The target is a GFA family protein: MRYMGGCHCGNIEIEIDGELTAALSCNCSICSKKGALLWAVPHDRLKVRAVEEPARYLFNNHVIVHRFCAKCGMHPYGEDAAEQPGRSAYVNIRCLEEVDLASVPRVEFDGRSIL

The starting binder is a nanobody, numbered sequentially along its chain: QVQLVESGGGSVQAGGSLRLSCAASGRTSIPFNMAWFRQAPGKERENVAVIRLFDGSTYYAESVKGRFTISRDNAKNTVYLQMNSLKPEDTAVYYCAAMLSPFGTITGEDAYDYWGQGTQVTVSS

Predicted starting complex, target first:
């Protein structure tokens, strides 16, 4: 199934091919502040188009790059910092069109304790 | 704590098949990814296949794509590696590994928190 989404202002558009069966709810310091519901996918399933390159933020050993729109502040996705085979993307499903968030089961991840 | 026990290794002639199993036990949290790695004599350990337990999606190293299949038994805490069309260069110790975090490069051994002791696979020409 193909999903479309992006930030609020139209700068960042994303397209994902896959089946959305559950979302990750992480309690780590950044996820708790942005309220993201994450869908981890192989990076090649995510296509990103942007007028201006998505801004980046890294913390905590710089393993994950958090991508956001510098104009409107929305965080459509994140990605593994390492560009190697098996790279993952982490899609914020709140930024996807036509997704009924209440119908998506949530899996809790204790990022505060583990990360 | 997670304990991983591999089984199913052995000797086989080139062109043959083997199925490896990895049983997970004794854990308090479910890993997000399970993987098979292998180490041939004198070589560095390399990723062979990964399954994301979250959605069942898979990754395969190019050297095994089309020949190996990683799968899971949803009723048991067991992950399998079906190895078909085996070649002498597939000879190695095969390790099962578990990644507790959903974040990180799934082919990198540093992302994996728990490892089995390994099972020997030998492929004769």
């Amino acid at each position: 199934m193909r999903y479309m989404g992006g930030c609020h202002c139209g700068n960042i558009e994303i397209e994902i091919d896959g089946e959305l069966t559950a979302a990750l709810s992480c309690n780590c310091s950044i996820c708790s502040k942005k309220g993201a519901l994450l869908w981890a996918v192989p990076h090649d399933r995510l296509k990103v188009r942007a007028v201006e390159e998505p801004a980046r933020y890294l913390f905590n050993n710089h393993v994950i790059v958090h991508r956001f729109c510098a104009k409107c502040g929305m965080h459509p996705y994140g990605e593994d910092a390492a560009e190697q085979p098996g790279r993952s993307a982490y899609v914020n499903i709140r930024c996807l069109e036509e997704v009924d968030l209440a119908s998506v089961p949530r899996v809790e991840f204790d990022g505060r304790s583990i990360l | 704590q997670v304990q991983l026990v591999e089984s199913g290794g052995g000797s086989v002639q080139a062109g043959g098949s083997l199925r490896l199993s990895c049983a997970a036990s004794g854990r308090t949290s479910i890993p997000f990814n399970m993987a098979w790695f292998r180490q041939a004599p004198g070589k560095e350990r390399e990723n062979v296949a990964v399954i994301r337990l979250f959605d069942g999606s898979t990754y395969y190293a190019e050297s095994v794509k089309g020949r190996f299949t990683i799968s899971r038994d949803n009723a048991k805490n067991t992950v399998y590696l079906q190895m078909n069309s085996l070649k002498p260069e597939d000879t190695a110790v095969y390790y099962c590994a578990a990644m507790l975090s959903p974040f990180g490069t799934i082919t990198g051994e540093d992302a994996y928190d728990y490892w089995g002791q390994g099972t020997q696979v030998t492929v004769s020409s």

All structures and binding effects here are model predictions, so experiments might show something different.

Q: Does the nanobody's Arg52Gly variant gain or lose predicted affinity for the target?

A: It loses predicted affinity. Arg52, in CDR2, hydrogen-bonds to target Ser88. Glycine has no side chain to make that bond, which may explain the loss, though the variant cannot be placed reliably on the target. The starting design remains the parent sequence.

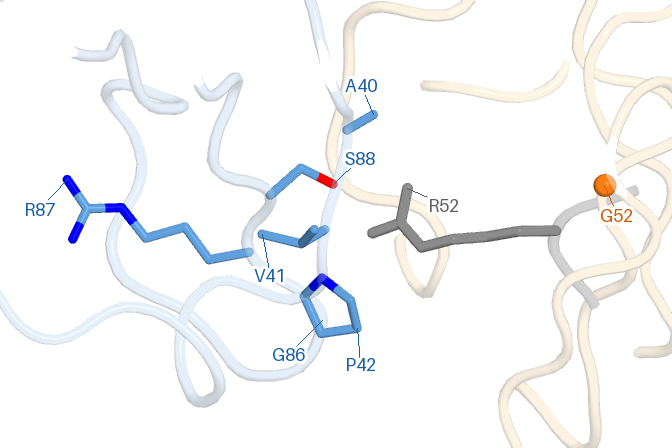
Arg52Gly, with the old side chain in gray, the new residue in orange and target residues, including Ala40 and Ser88, in blue. Only one of the repeated predictions is pictured each time, with dashes for its possible hydrogen bonds; some don't hold up in repeat predictions, and the text doesn't count them.

Q: Relative to the parent sequence, is Phe32Gln predicted to bind more tightly or more loosely?

A: Much more tightly, by prediction, so it becomes the parent sequence. In CDR1, Phe32 rests against target Leu24, Val107 and Phe109, while glutamine keeps only Phe109. Elsewhere, binder Arg52 gains target Ala40, and binder Tyr59 loses target Pro85. These contacts do not readily explain so large a gain.

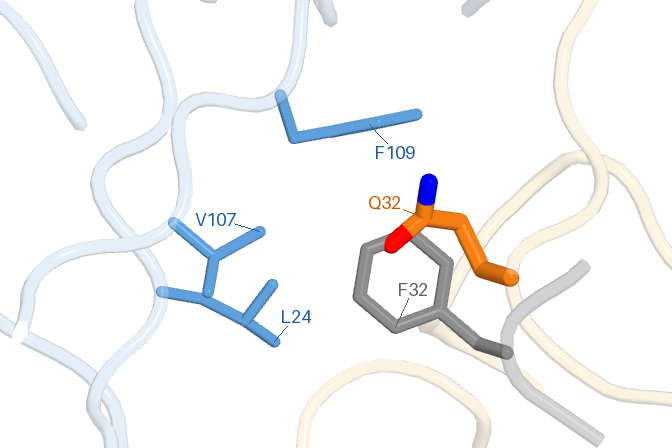
Phe32Gln beside target Leu24, Val107 and Phe109.

Q: Does Phe54Leu/Pro102Ala improve modelled binding?

A: No, modelled binding worsens, and both mutations are dropped. In CDR2, Leu54 keeps target Ala22, Ala23 and Val107 but loses Leu24 and Ala40. In CDR3, Ala102 keeps target Phe109 and also loses Leu24, which binder Phe103 picks up. The smaller side chains probably cover this hydrophobic patch less well.

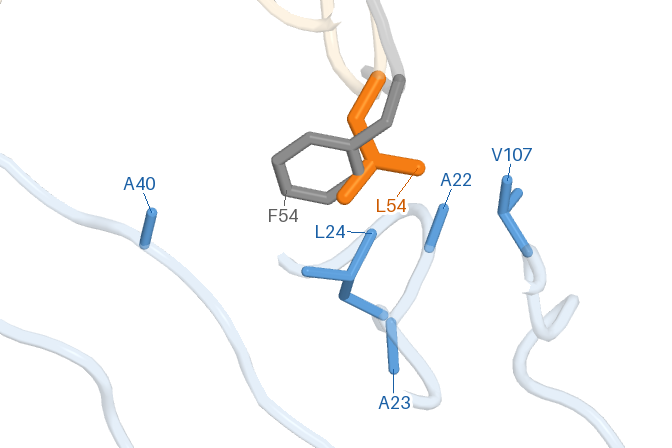
Phe54Leu with target Ala22, Ala23, Leu24, Ala40 and Val107.

Q: Is Asp55Thr an upgrade over the parent sequence?

A: No, it is a large predicted downgrade. Asp55, in CDR2, only grazes target Thr21, Ala22 and Trp39, and threonine grazes just Thr21 and Ala22. However, neighbouring binder Phe54 loses its packing against target Ala22, Ala23 and Leu24, so aspartate may help position the loop. It stays.

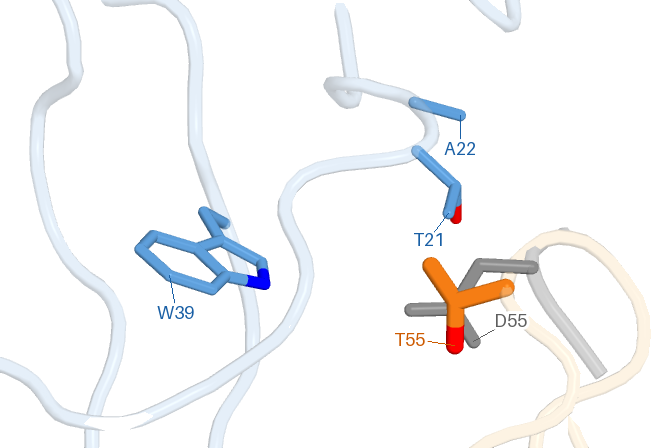
Asp55Thr near target Thr21, Ala22 and Trp39.

Q: What is Met99Arg/Gly108Ser/Ala111Leu likely to do to binding?

A: It is predicted to enhance it, and all three CDR3 mutations join the parent sequence. Ser108 makes a hydrogen bond to target Gln84 that glycine lacks, while positions 99 and 111 have no lasting contact before or after. Binder Thr105 gains a backbone hydrogen bond to target Asp80 and packing against Gly86, and binder Ile106 now bonds to that glycine, backbone to backbone. Serine may steady the loop, but this step isolates no single mutation.

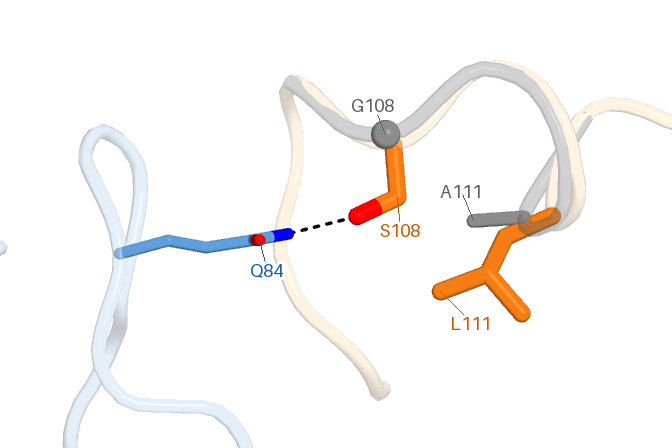
Gly108Ser and Ala111Leu with target Gln84.

Q: If Thr105Lys were the only difference from the parent sequence, would binding remain the same?

A: No, computed binding falls sharply, so threonine stays. Thr105 lies against target Gln84 and Gly86, its backbone bonded to Asp80. The lysine variant has no dependable modelled placement. Its long side chain may not fit here, despite the nearby negative charge.

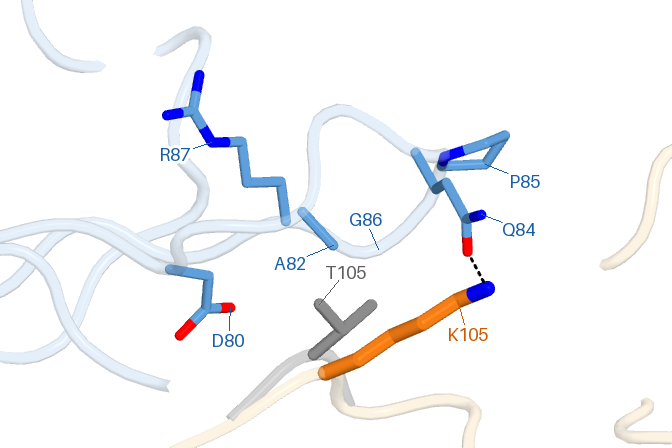
Thr105Lys with target Asp80, Gln84 and Gly86.

Q: Does the Arg52Lys variant gain or lose affinity?

A: It loses a great deal of predicted affinity and is set aside. Arginine meets target Ala40 and hydrogen-bonds to Ser88, whereas lysine merely brushes Ser88. Binder Phe54 and Tyr59 lose target Ala40 and Gly86 respectively, although binder Thr105 and Thr107 gain hydrogen bonds. Together with the glycine result, this suggests that arginine's reach and guanidinium group matter beyond its charge.

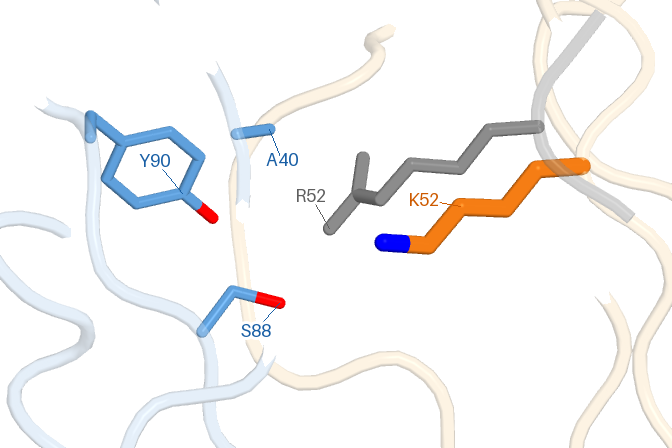
Arg52Lys near target Ala40, Ser88 and Tyr90.

Q: Is Thr105Asn/Ile106Asn a tighter or a looser binder than the parent sequence?

A: It is predicted to be far looser and is not kept. Asn105 hydrogen-bonds to the backbone of target Pro85 but gives up Asp80, Gln84 and Gly86. Asn106 loses the backbone bond and packing with target Gly86, and binder Ser108 loses its bond to target Gln84. The polar pair appears to unseat this stretch of CDR3.

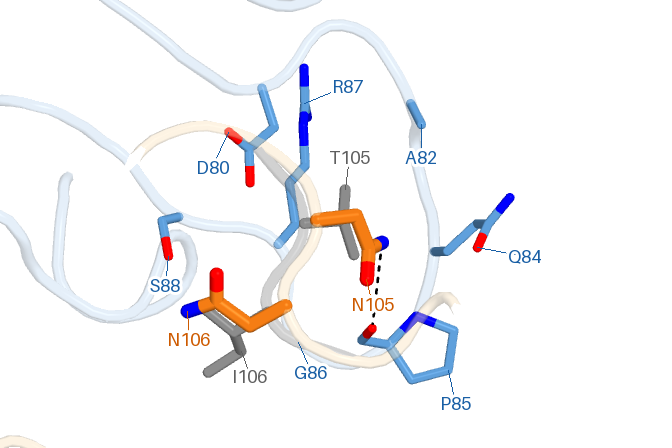
Thr105Asn/Ile106Asn with target Asp80, Gln84, Pro85 and Gly86.

Q: Does Leu100Gln improve binding to the target?

A: No, the predicted effect is roughly neutral, and the parent sequence keeps leucine. Either CDR3 side chain leans on target Ile114, so this contact seems to tolerate a polar residue of similar size.

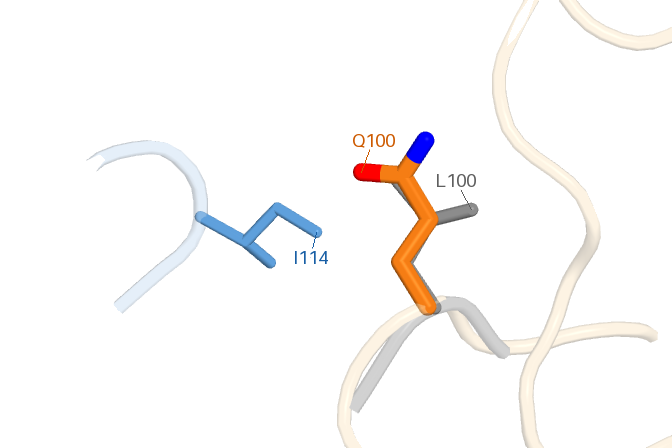
Leu100Gln beside target Ile114.

Q: Is Phe103Asp an upgrade for binding?

A: No, it is a severe predicted downgrade, so Phe103 stays. This CDR3 ring nestles among target Leu38, Ile64, Tyr90, Phe109 and Leu115. With aspartate, no reliable bound arrangement emerges. A short, charged side chain would probably leave this hydrophobic pocket unfilled and be costly to bury.

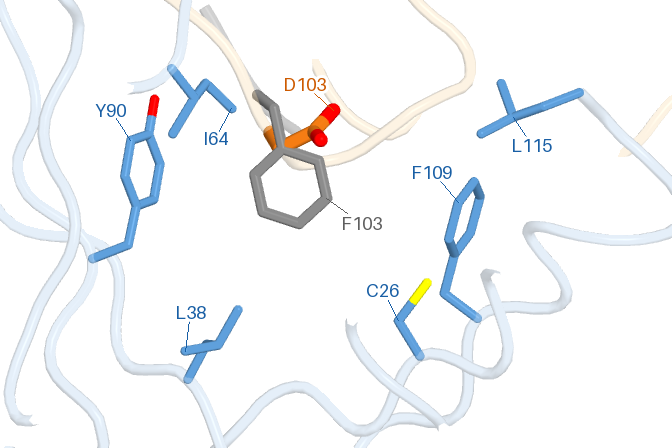
Phe103Asp with target Leu38, Ile64, Tyr90, Phe109 and Leu115.

Q: What is Thr105Pro/Ile106Leu likely to do to binding?

A: It is expected to enhance it, and the pair enters the parent sequence. Proline, lacking a backbone NH, gives up the hydrogen bond to target Asp80. It also loses target Gly86, but fits against Asp80 and Gln84. Leu106 preserves the backbone bond and packing with target Gly86, while binder Thr107 gains a hydrogen bond to target Gln84 and contact with Pro85. Proline may hold the loop in a suitable shape, though leucine could also contribute.

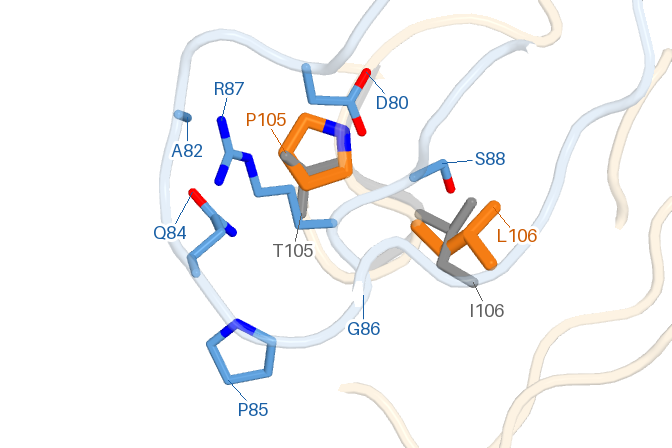
Thr105Pro/Ile106Leu with target Asp80, Gln84, Pro85 and Gly86.

Q: If Phe54Ser/Tyr59Ser/Leu100Pro were the only change, would binding remain the same?

A: No, modelled binding drops steeply, and the parent sequence stands. Ser54 trades the ring's broad packing for hydrogen bonds with target Thr21 and Ala40. Ser59, in CDR2, loses target Gly86, while Pro100 retains target Ile114. Binder Gln32 and Thr107 also lose target Phe109 and Gln84 respectively. Lost aromatic packing is a plausible cause, but this step cannot apportion it.

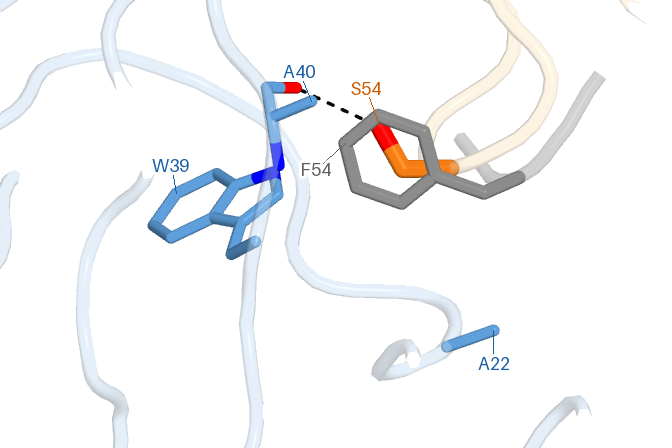
Phe54Ser near target Ala22, Trp39 and Ala40, with the old binder laid onto the new pose.

Q: Does the Pro105Ser/Leu106Ser variant gain or lose affinity?

A: It loses predicted affinity heavily and is discarded. Ser105 hydrogen-bonds to target Asp80 and Pro85 but stops packing against Asp80. Ser106 keeps the backbone bond to target Gly86 and exchanges packing there for further hydrogen bonding. Binder Thr107 loses its bond to target Gln84. Polar contacts apparently cannot replace the shape and nonpolar surface of proline and leucine.

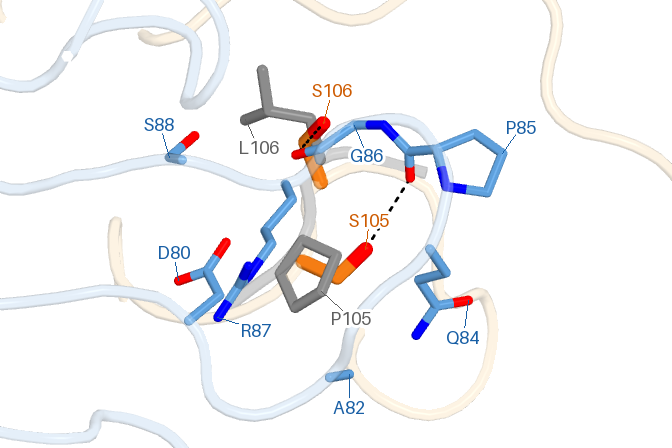
Pro105Ser/Leu106Ser with target Asp80, Gln84, Pro85 and Gly86.

Q: Is Asp55Trp/Ser101Val/Pro102Tyr a tighter or a looser binder than the parent sequence?

A: Far looser, as computed, so none of these mutations is kept. Trp55 reaches target Ala22, Leu24, Trp39 and Ala40, and Val101 stays as peripheral as serine. Tyr102 adds target Cys26, Leu38 and Tyr90 to proline's contacts. Meanwhile, binder Phe103 gains target Val63 but loses Leu38 and Phe109, suggesting that the added bulk displaces it.

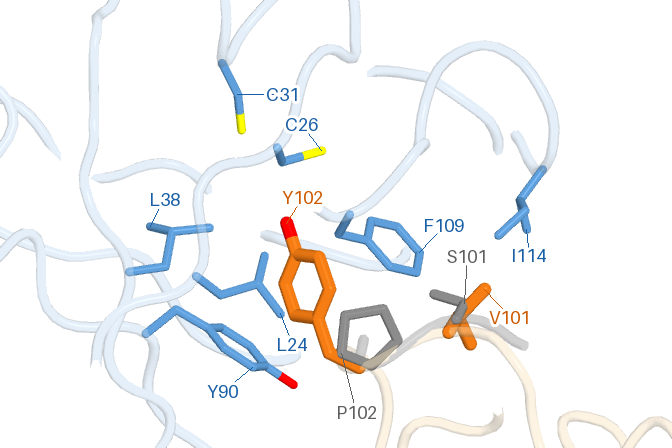
Pro102Tyr and Ser101Val with target Leu24, Leu38, Tyr90, Phe109 and Ile114.

Q: Does Asp55Tyr improve binding to the target?

A: No, predicted binding worsens, and aspartate remains. Where aspartate only skims the surface, tyrosine lies against target Ala22, Trp39 and Ala40 and hydrogen-bonds to the backbones of Leu38 and Ala40. These added contacts do not explain the loss.

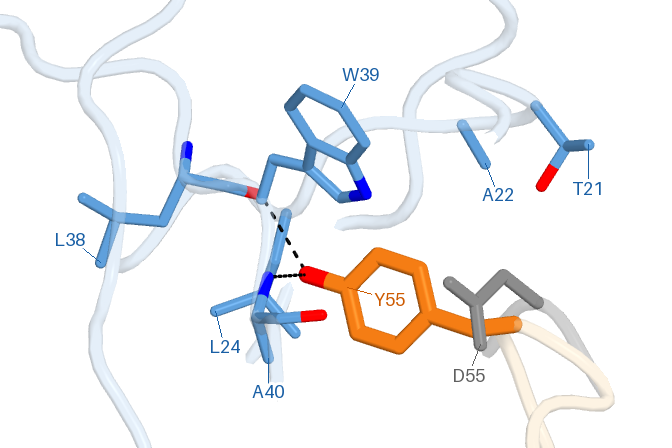
Asp55Tyr near target Ala22, Leu38, Trp39 and Ala40.

Q: Is Ser29Ala an upgrade over the parent sequence?

A: No, it is a sideways move in predicted binding and is not carried forward. Ser29, in CDR1, lightly touches target Ile114 and alanine makes no stable contact, so little seems to be at stake.

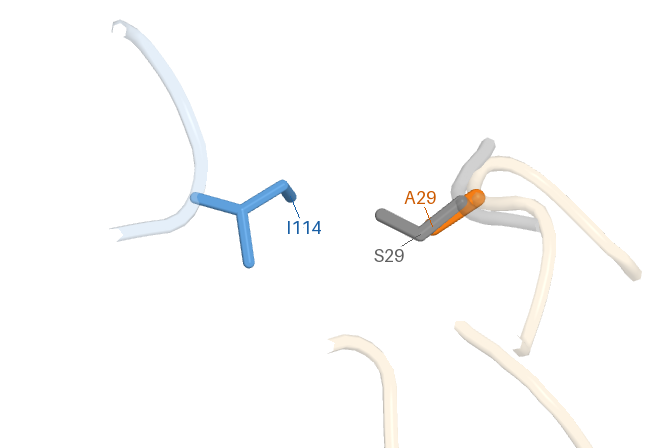
Ser29Ala with target Ile114.

The best design carries Phe32Gln/Met99Arg/Thr105Pro/Ile106Leu/Gly108Ser/Ala111Leu, has a confidently modelled interface and is predicted to bind far better than the start: QVQLVESGGGSVQAGGSLRLSCAASGRTSIPQNMAWFRQAPGKERENVAVIRLFDGSTYYAESVKGRFTISRDNAKNTVYLQMNSLKPEDTAVYYCAARLSPFGPLTSEDLYDYWGQGTQVTVSS

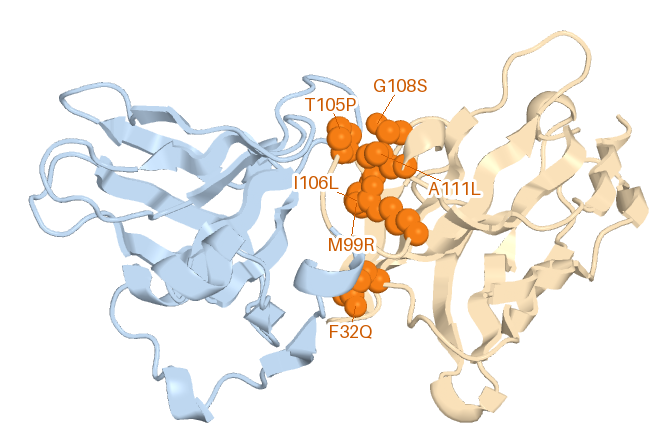
The final complex, with the target pale blue, the binder pale orange and the mutated side chains as orange spheres.

The predictions favor a binder that covers this target's hydrophobic surfaces with aromatic rings: Phe103 in the pocket around target Leu38, Tyr90 and Phe109, and probably Phe54, helped by Pro102, around target Leu24. They also favor binder Arg52 reaching target Ser88, Asp55 despite its scant contact, and glutamine over phenylalanine at binder position 32. Along the target stretch from Asp80 to Gly86, they prefer binder Pro105 and Leu106, with Thr107 and Ser108 supplying hydrogen bonds, although the mutations behind this arrangement come only in groups. Binder positions 29 and 100 tolerate alanine and glutamine respectively.

The predictions argue against putting aspartate in the hydrophobic pocket, lysine at binder position 105, small polar pairs at 105 and 106, or extra bulk that may crowd Phe103. More contacts alone do not ensure better predicted binding.